# Designing a nanobody against an Mth938-like protein

The target is an Mth938-like domain-containing protein from Neisseriaceae: MDFVEQDLSQVLTVQSYRESVFEIDGKSYNYPIILGKQIFRLPEKQVADLTLESFQAALNAGATLIIIGTGTQHQFLPFIVQAQLSQHGVGVECMNTAAACRTLAMVQSEGRNVWAWLFN

The starting nanobody is: EVQLQASGGGLVQAGGSLRLSCAASGRTSNIIRSAWFRQAPGKEREFVTAIVGLNGSPSYTDSVKGRFTISRDNAKNTVYLEMNSLKPEDTAVYYCATRGPEDDGKPDEFGLKVYWGQGTQVTVSS

Residues are numbered sequentially along each chain, without an antibody numbering scheme. On the target, the site includes a helical stretch near the N-terminus (Phe3, Val4, Gln6), a strand from Gln15 to Arg18, and a helix face running from Ala98 to Glu110. The nanobody starts out touching it mainly through CDR3, with help from CDR1.

Every structure and outcome here is a computed prediction, with no laboratory measurement behind it. Each variant is built on, and compared with, the best design so far, called the parent.

## 1. Asn30Ala/Glu102Ala

In the parent, Asn30 of CDR1 rests against the target's Met106, and Glu102 of CDR3 forms a salt bridge with the target's Arg18. Predicted affinity falls, and the parent stays. The variant has no reliable pose to inspect. Alanine is short and uncharged, so both interactions are probably forfeited, but their costs cannot be separated.

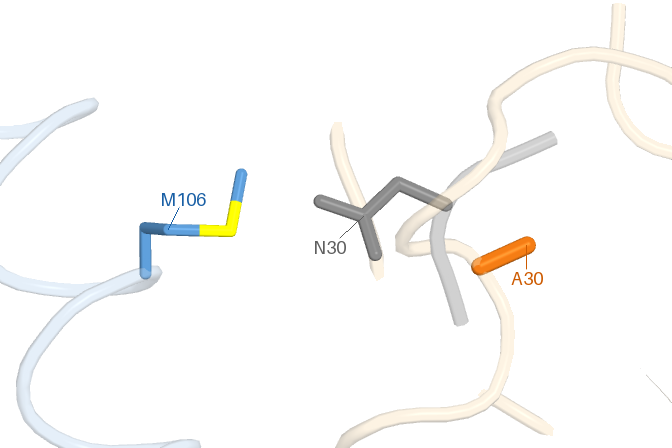
Asn30Ala near the target's Met106, with the variant laid onto the parent's pose; close-ups show the old side chain in gray, the new one in orange and target residues in blue. Throughout, dashed lines are the polar contacts of just the one model drawn; the text goes by what most predictions agree on, which may be fewer bonds.

## 2. Leu54Ile/Glu109Asp

Leu54 in CDR2 only grazes the target's Ser109 and Glu110. The binder's Glu109 lies against the target's Arg18, pairs with its charge, and makes a backbone hydrogen bond to the target's Arg102. The result is a large predicted loss, and neither substitution is kept. No trustworthy complex emerges. Aspartate keeps the charge but is one methylene shorter, which may strain the pairing, though the added branching at position 54 could also contribute.

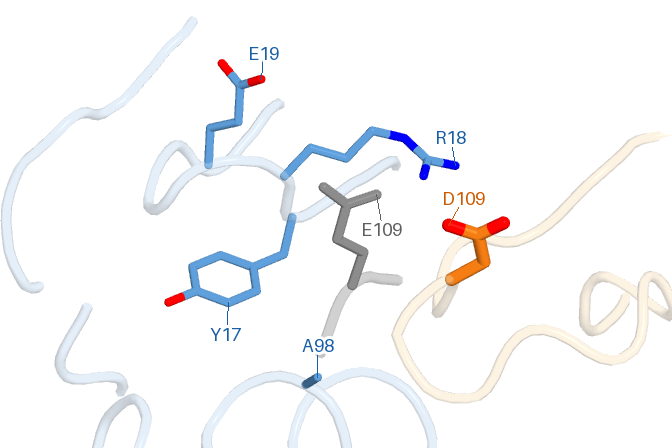
Glu109Asp laid onto the parent's pose, with target residues Tyr17, Arg18, Glu19 and Ala98.

## 3. Leu112Gly

Leu112 in CDR3 packs against the target's Gln15, and their backbones share a hydrogen bond. Predicted binding is sharply reduced, so leucine stays. The variant cannot be placed with confidence. Glycine could still form the backbone bond, which suggests that the leucine side chain matters, through packing or by steadying the loop against the strand.

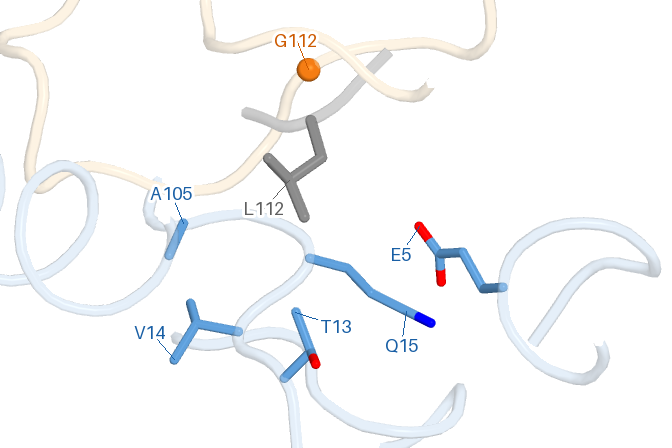
Leu112Gly laid onto the parent's pose, with target residues including Thr13, Val14 and Gln15.

## 4. Asn55Gly/Phe110Leu

Asn55 in CDR2 has no consistent contact with the target. Phe110 in CDR3 sits between strand and helix, touching the target's Val14, Ser16, Cys101, Arg102 and Ala105, while its backbone bonds to that of Tyr17. This variant is a much poorer predicted binder and is dropped. Its pose is uncertain. Leucine is hydrophobic but smaller than the flat ring and may underfill the pocket, although an effect of glycine on CDR2 cannot be excluded.

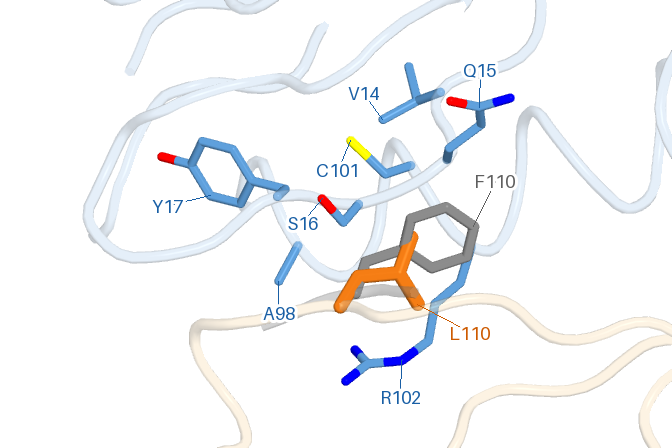
Phe110Leu with target residues including Val14, Ser16, Tyr17, Cys101 and Arg102.

## 5. Asp104Trp

Asp104 is another CDR3 acid paired with the target's Arg18. Predicted binding is essentially unchanged, and the parent is retained. Tryptophan gives up the salt bridge and leans on the target's Arg102, while the binder's Pro107 loses its backbone hydrogen bond to that arginine. New packing plausibly offsets the lost polar contacts, and the binder's Glu102 and Glu109 remain available to Arg18.

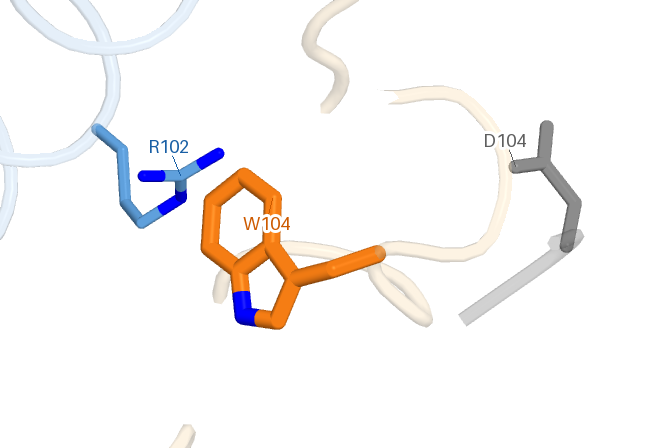
Asp104Trp and the target's Arg102, with the parent laid onto the new pose.

## 6. Phe110Ser

This substitution alone replaces the binder's ring between the target's strand and helix. The predicted effect is strongly negative, and phenylalanine stays. No dependable pose results. A small polar side chain would leave the space by the target's Val14, Cys101 and Ala105 unfilled. Together with variant 4, this suggests a need for a large hydrophobic group.

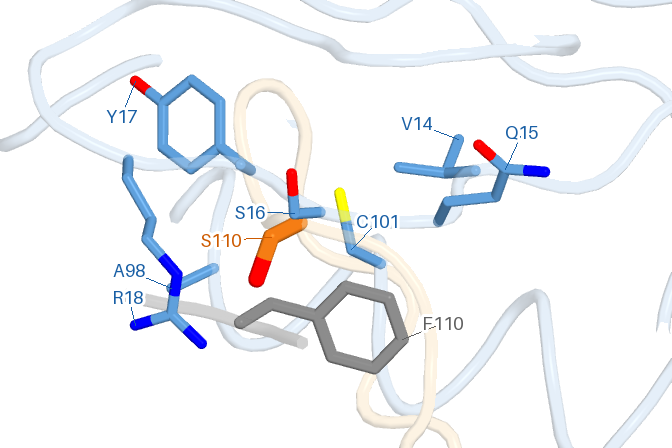
Phe110Ser laid onto the parent's pose, with target residues including Val14, Ser16, Tyr17 and Cys101.

## 7. Leu112Lys

The binder's leucine against the target's Gln15 now becomes a long, positively charged residue. Predicted affinity falls steeply, and the substitution is discarded. Again the binder finds no convincing placement. Since both glycine and lysine fare badly, a side chain alone seems insufficient, and leucine's branched, nonpolar shape is probably what suits this position.

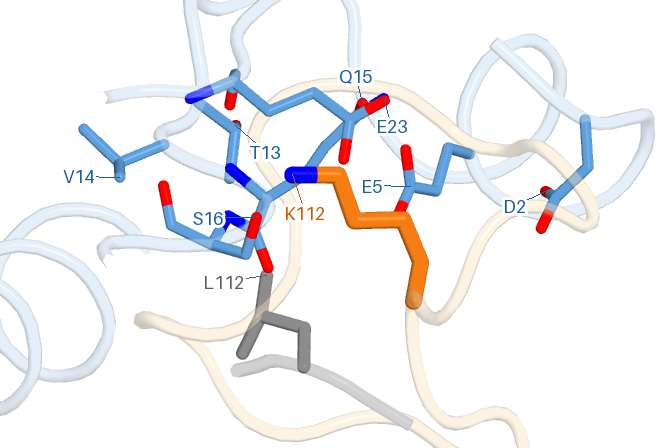
Leu112Lys laid onto the parent's pose, with target residues including Glu5, Val14 and Gln15.

## 8. Arg99Leu

Arg99 in CDR3 lies against the target's Glu5 and forms a salt bridge with it. The substitution brings a predicted gain, and this variant becomes the parent. Leucine packs against the target's Phe3 and Val4. The binder's Ile32 also picks up the target's Met106, and its Arg33 reaches Asp7. Covering a hydrophobic patch is apparently worth more here than the charge pair, which must compete with water.

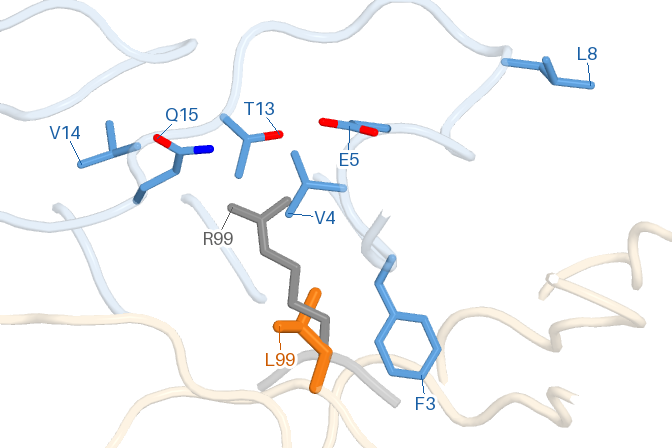
Arg99Leu with target residues including Phe3, Val4 and Glu5.

## 9. Leu54Ser/Pro101Ile

Neither Leu54 in CDR2 nor Pro101 in CDR3 holds a lasting contact with the target in this parent. Predicted binding is improved, and both substitutions carry forward. Ile101 settles on the target's Arg102, Ala105 and Met106, while Ser54 makes no persistent contact. The binder's Phe110 gains packing on Ala105, and its Ile32 lets go of Met106. Nonpolar coverage of the helix is the likelier cause, though Ile101 is not tested alone.

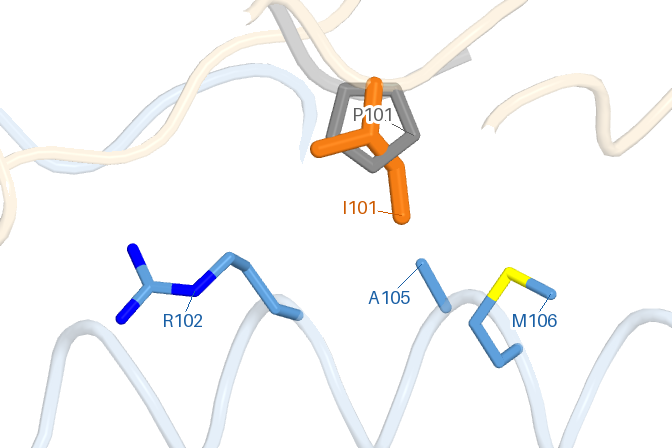
Pro101Ile with target residues Arg102, Ala105 and Met106.

## 10. Gly53Asp/Leu99Tyr

Gly53 in CDR2 just brushes the target's Ser109, and the binder's Leu99 covers the target's Phe3 and Val4. A large predicted loss follows, leaving the parent in place. The pose shifts, and neither new residue keeps a stable contact. The binder's Arg33, Ala35 and Phe37 all lose the target's Phe3. Tyrosine may be too bulky for this patch, or aspartate may disturb CDR2, and the pair cannot distinguish these explanations.

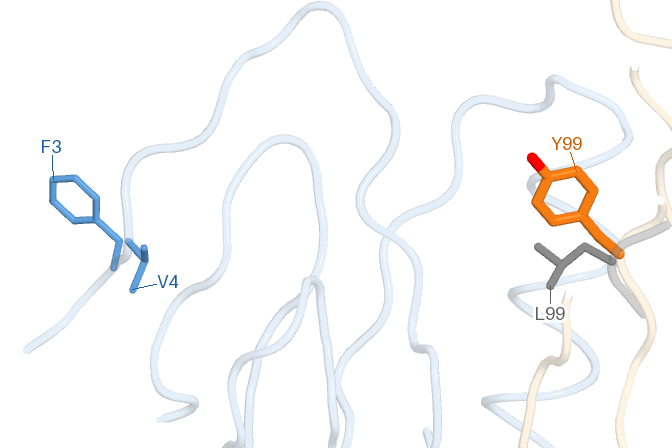
Leu99Tyr with target residues Phe3 and Val4.

## 11. Ile32Leu/Ser57Arg

Ile32 in CDR1 touches the target's Ala105 and Ser109, whereas Ser57 in CDR2 has no regular partner. Predicted affinity rises, making this the new parent. Leu32 keeps both contacts and adds the target's Met106, while Arg57 stays unengaged. The binder's Ser54 now hydrogen-bonds to the target's Glu110, although its Arg33 loses a hydrogen bond to Thr13 and its Ile101 leaves Ala105. Leucine branches farther from the backbone and may fit the helix better, but an indirect contribution from Arg57 remains possible.

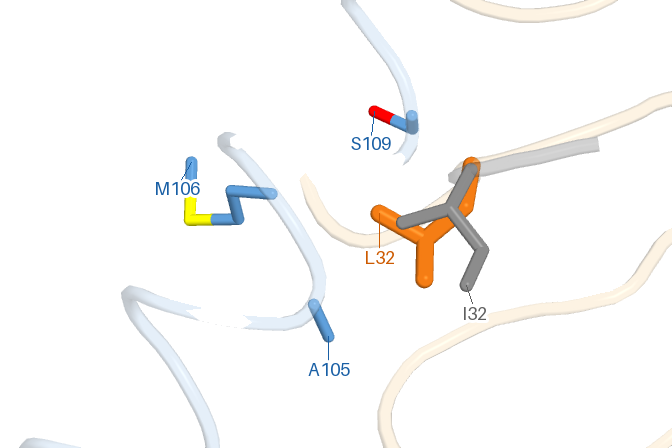
Ile32Leu with target residues Ala105, Met106 and Ser109.

## 12. Val52Ser/Glu109Asp

Val52 in CDR2 packs against the target's Ser109, and the binder's Glu109 engages the target's Arg18 and Arg102. The variant is a poorer predicted binder and is set aside. Ser52 hydrogen-bonds to the backbone of Ser109, and the binder's Ser54 loses its backbone bond to the target's Glu110. Asp109 preserves the glutamate's contacts, salt bridge included. The cost may therefore lie in trading away valine's packing, or in strain that contacts do not reveal.

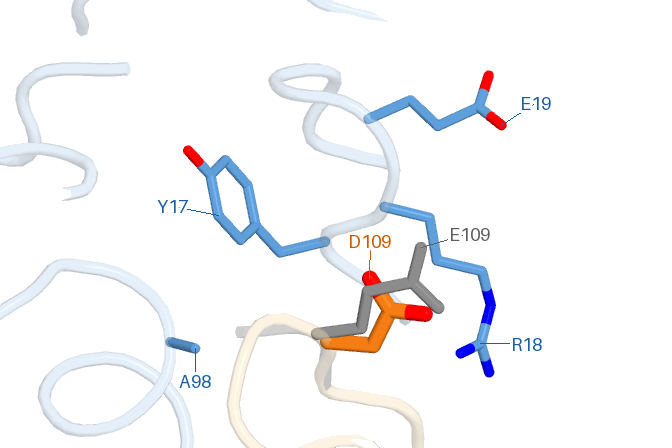
Glu109Asp with target residues Tyr17, Arg18, Glu19 and Ala98.

## 13. Leu32Val

The binder's Leu32 spans the target's Ala105, Met106 and Ser109. Predicted binding is reduced, so leucine remains. Valine reaches only Ser109, and the binder's Ser54 loses its hydrogen bonds to the target's Glu110. The binder's Arg33 and Ile101 regain Thr13 and Ala105, respectively, evidently without making up the difference. This single substitution supports the idea that position 32 benefits from leucine's reach.

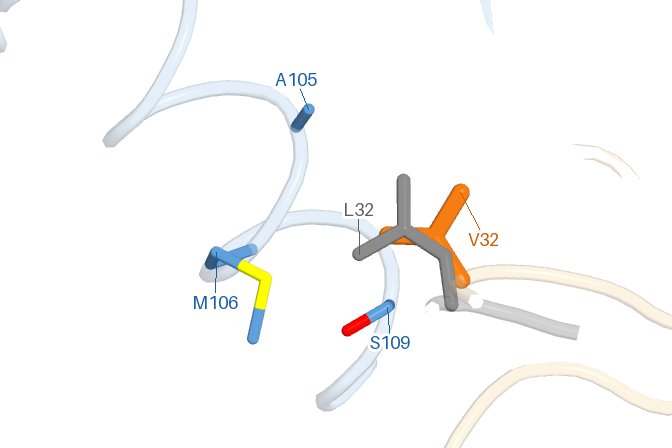
Leu32Val with target residues Ala105, Met106 and Ser109.

## 14. Glu109Asp/Val114Thr

The binder's Glu109 pairs with the target's Arg18, and Val114 in CDR3 rests on the target's Phe3. The predicted effect is negative, and the parent stands. Asp109 still touches Arg18 and bonds to Arg102, but this time the salt bridge is gone. Thr114, with a hydroxyl replacing a methyl, hardly meets Phe3. Either change could be responsible. Glu109Asp accompanies a predicted loss in variants 2, 12 and 14, but always with another substitution.

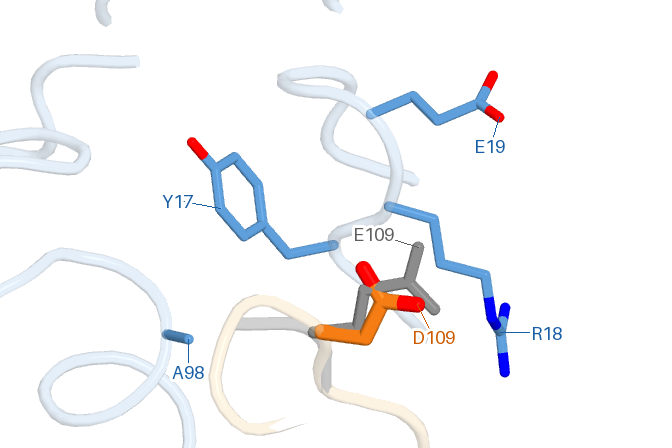
Glu109Asp beside the target's Tyr17, Arg18, Glu19 and Ala98.

## 15. Gly111Glu

Gly111 in CDR3 makes only glancing contact with the target's Gln15, Ser16 and Arg18. Predicted affinity holds about level, and the substitution is not adopted. Glutamate packs against Ser16 and forms a salt bridge with Arg18. The binder's Arg33 gains the target's Ser109, and its Phe37 gains Gln6. Meanwhile, its Leu32 loses Ser109, Ile101 loses Met106, and Ser54 loses its backbone bond to Glu110. These changes may cancel, and Arg18 already has acidic partners.

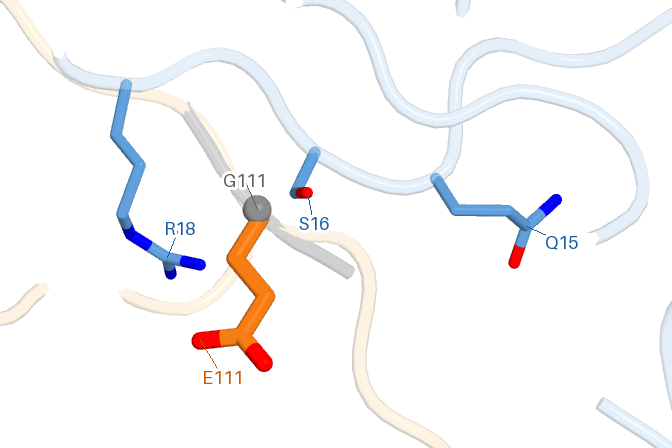
Gly111Glu with target residues Gln15, Ser16 and Arg18.

## The resulting design

The best design overall is variant 11: EVQLQASGGGLVQAGGSLRLSCAASGRTSNILRSAWFRQAPGKEREFVTAIVGSNGRPSYTDSVKGRFTISRDNAKNTVYLEMNSLKPEDTAVYYCATLGIEDDGKPDEFGLKVYWGQGTQVTVSS

It carries Ile32Leu/Leu54Ser/Ser57Arg/Arg99Leu/Pro101Ile. It is a far better predicted binder than the starting nanobody, and its interface is modelled with confidence.

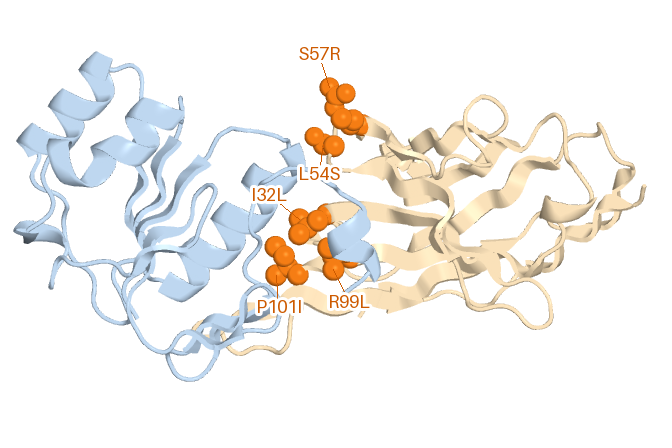
The final complex, with the target in pale blue, the binder in pale orange and side chains that differ from the start as orange spheres.

## What this target wants from a binder

The predictions favor a CDR3 anchored along the target's strand, with Phe110 filling the pocket between strand and helix and Leu112 against Gln15. Both also bond to the strand's backbone. Shrinking either, or putting lysine at 112, goes with a large predicted loss.

Around this anchor, the predictions favor well-fitted nonpolar side chains. The binder's Leu99 covers the target's Phe3 and Val4, joined at Phe3 by Ala35, Phe37 and Val114. On the target's helix, the binder's Leu32 spans Ala105, Met106 and Ser109, with Ile101 and Val52 alongside. Arginine at 99 and valine at 32 are less favored. Tyrosine at 99 and polar residues at 52 or 114 also look unpromising, though each is seen only in a pair.

Polar contacts complete the modelled interface: the binder's Glu102, Asp104 and Glu109 meet the target's Arg18, its Arg33 pairs with Asp7, and its Ser54 bonds to Glu110. Keeping glutamate at 102 and 109 is the safer choice, but Asp104 appears replaceable, and a further acid at 111 brings no predicted gain. Here the predictions reward closer hydrophobic fit more than extra salt bridges.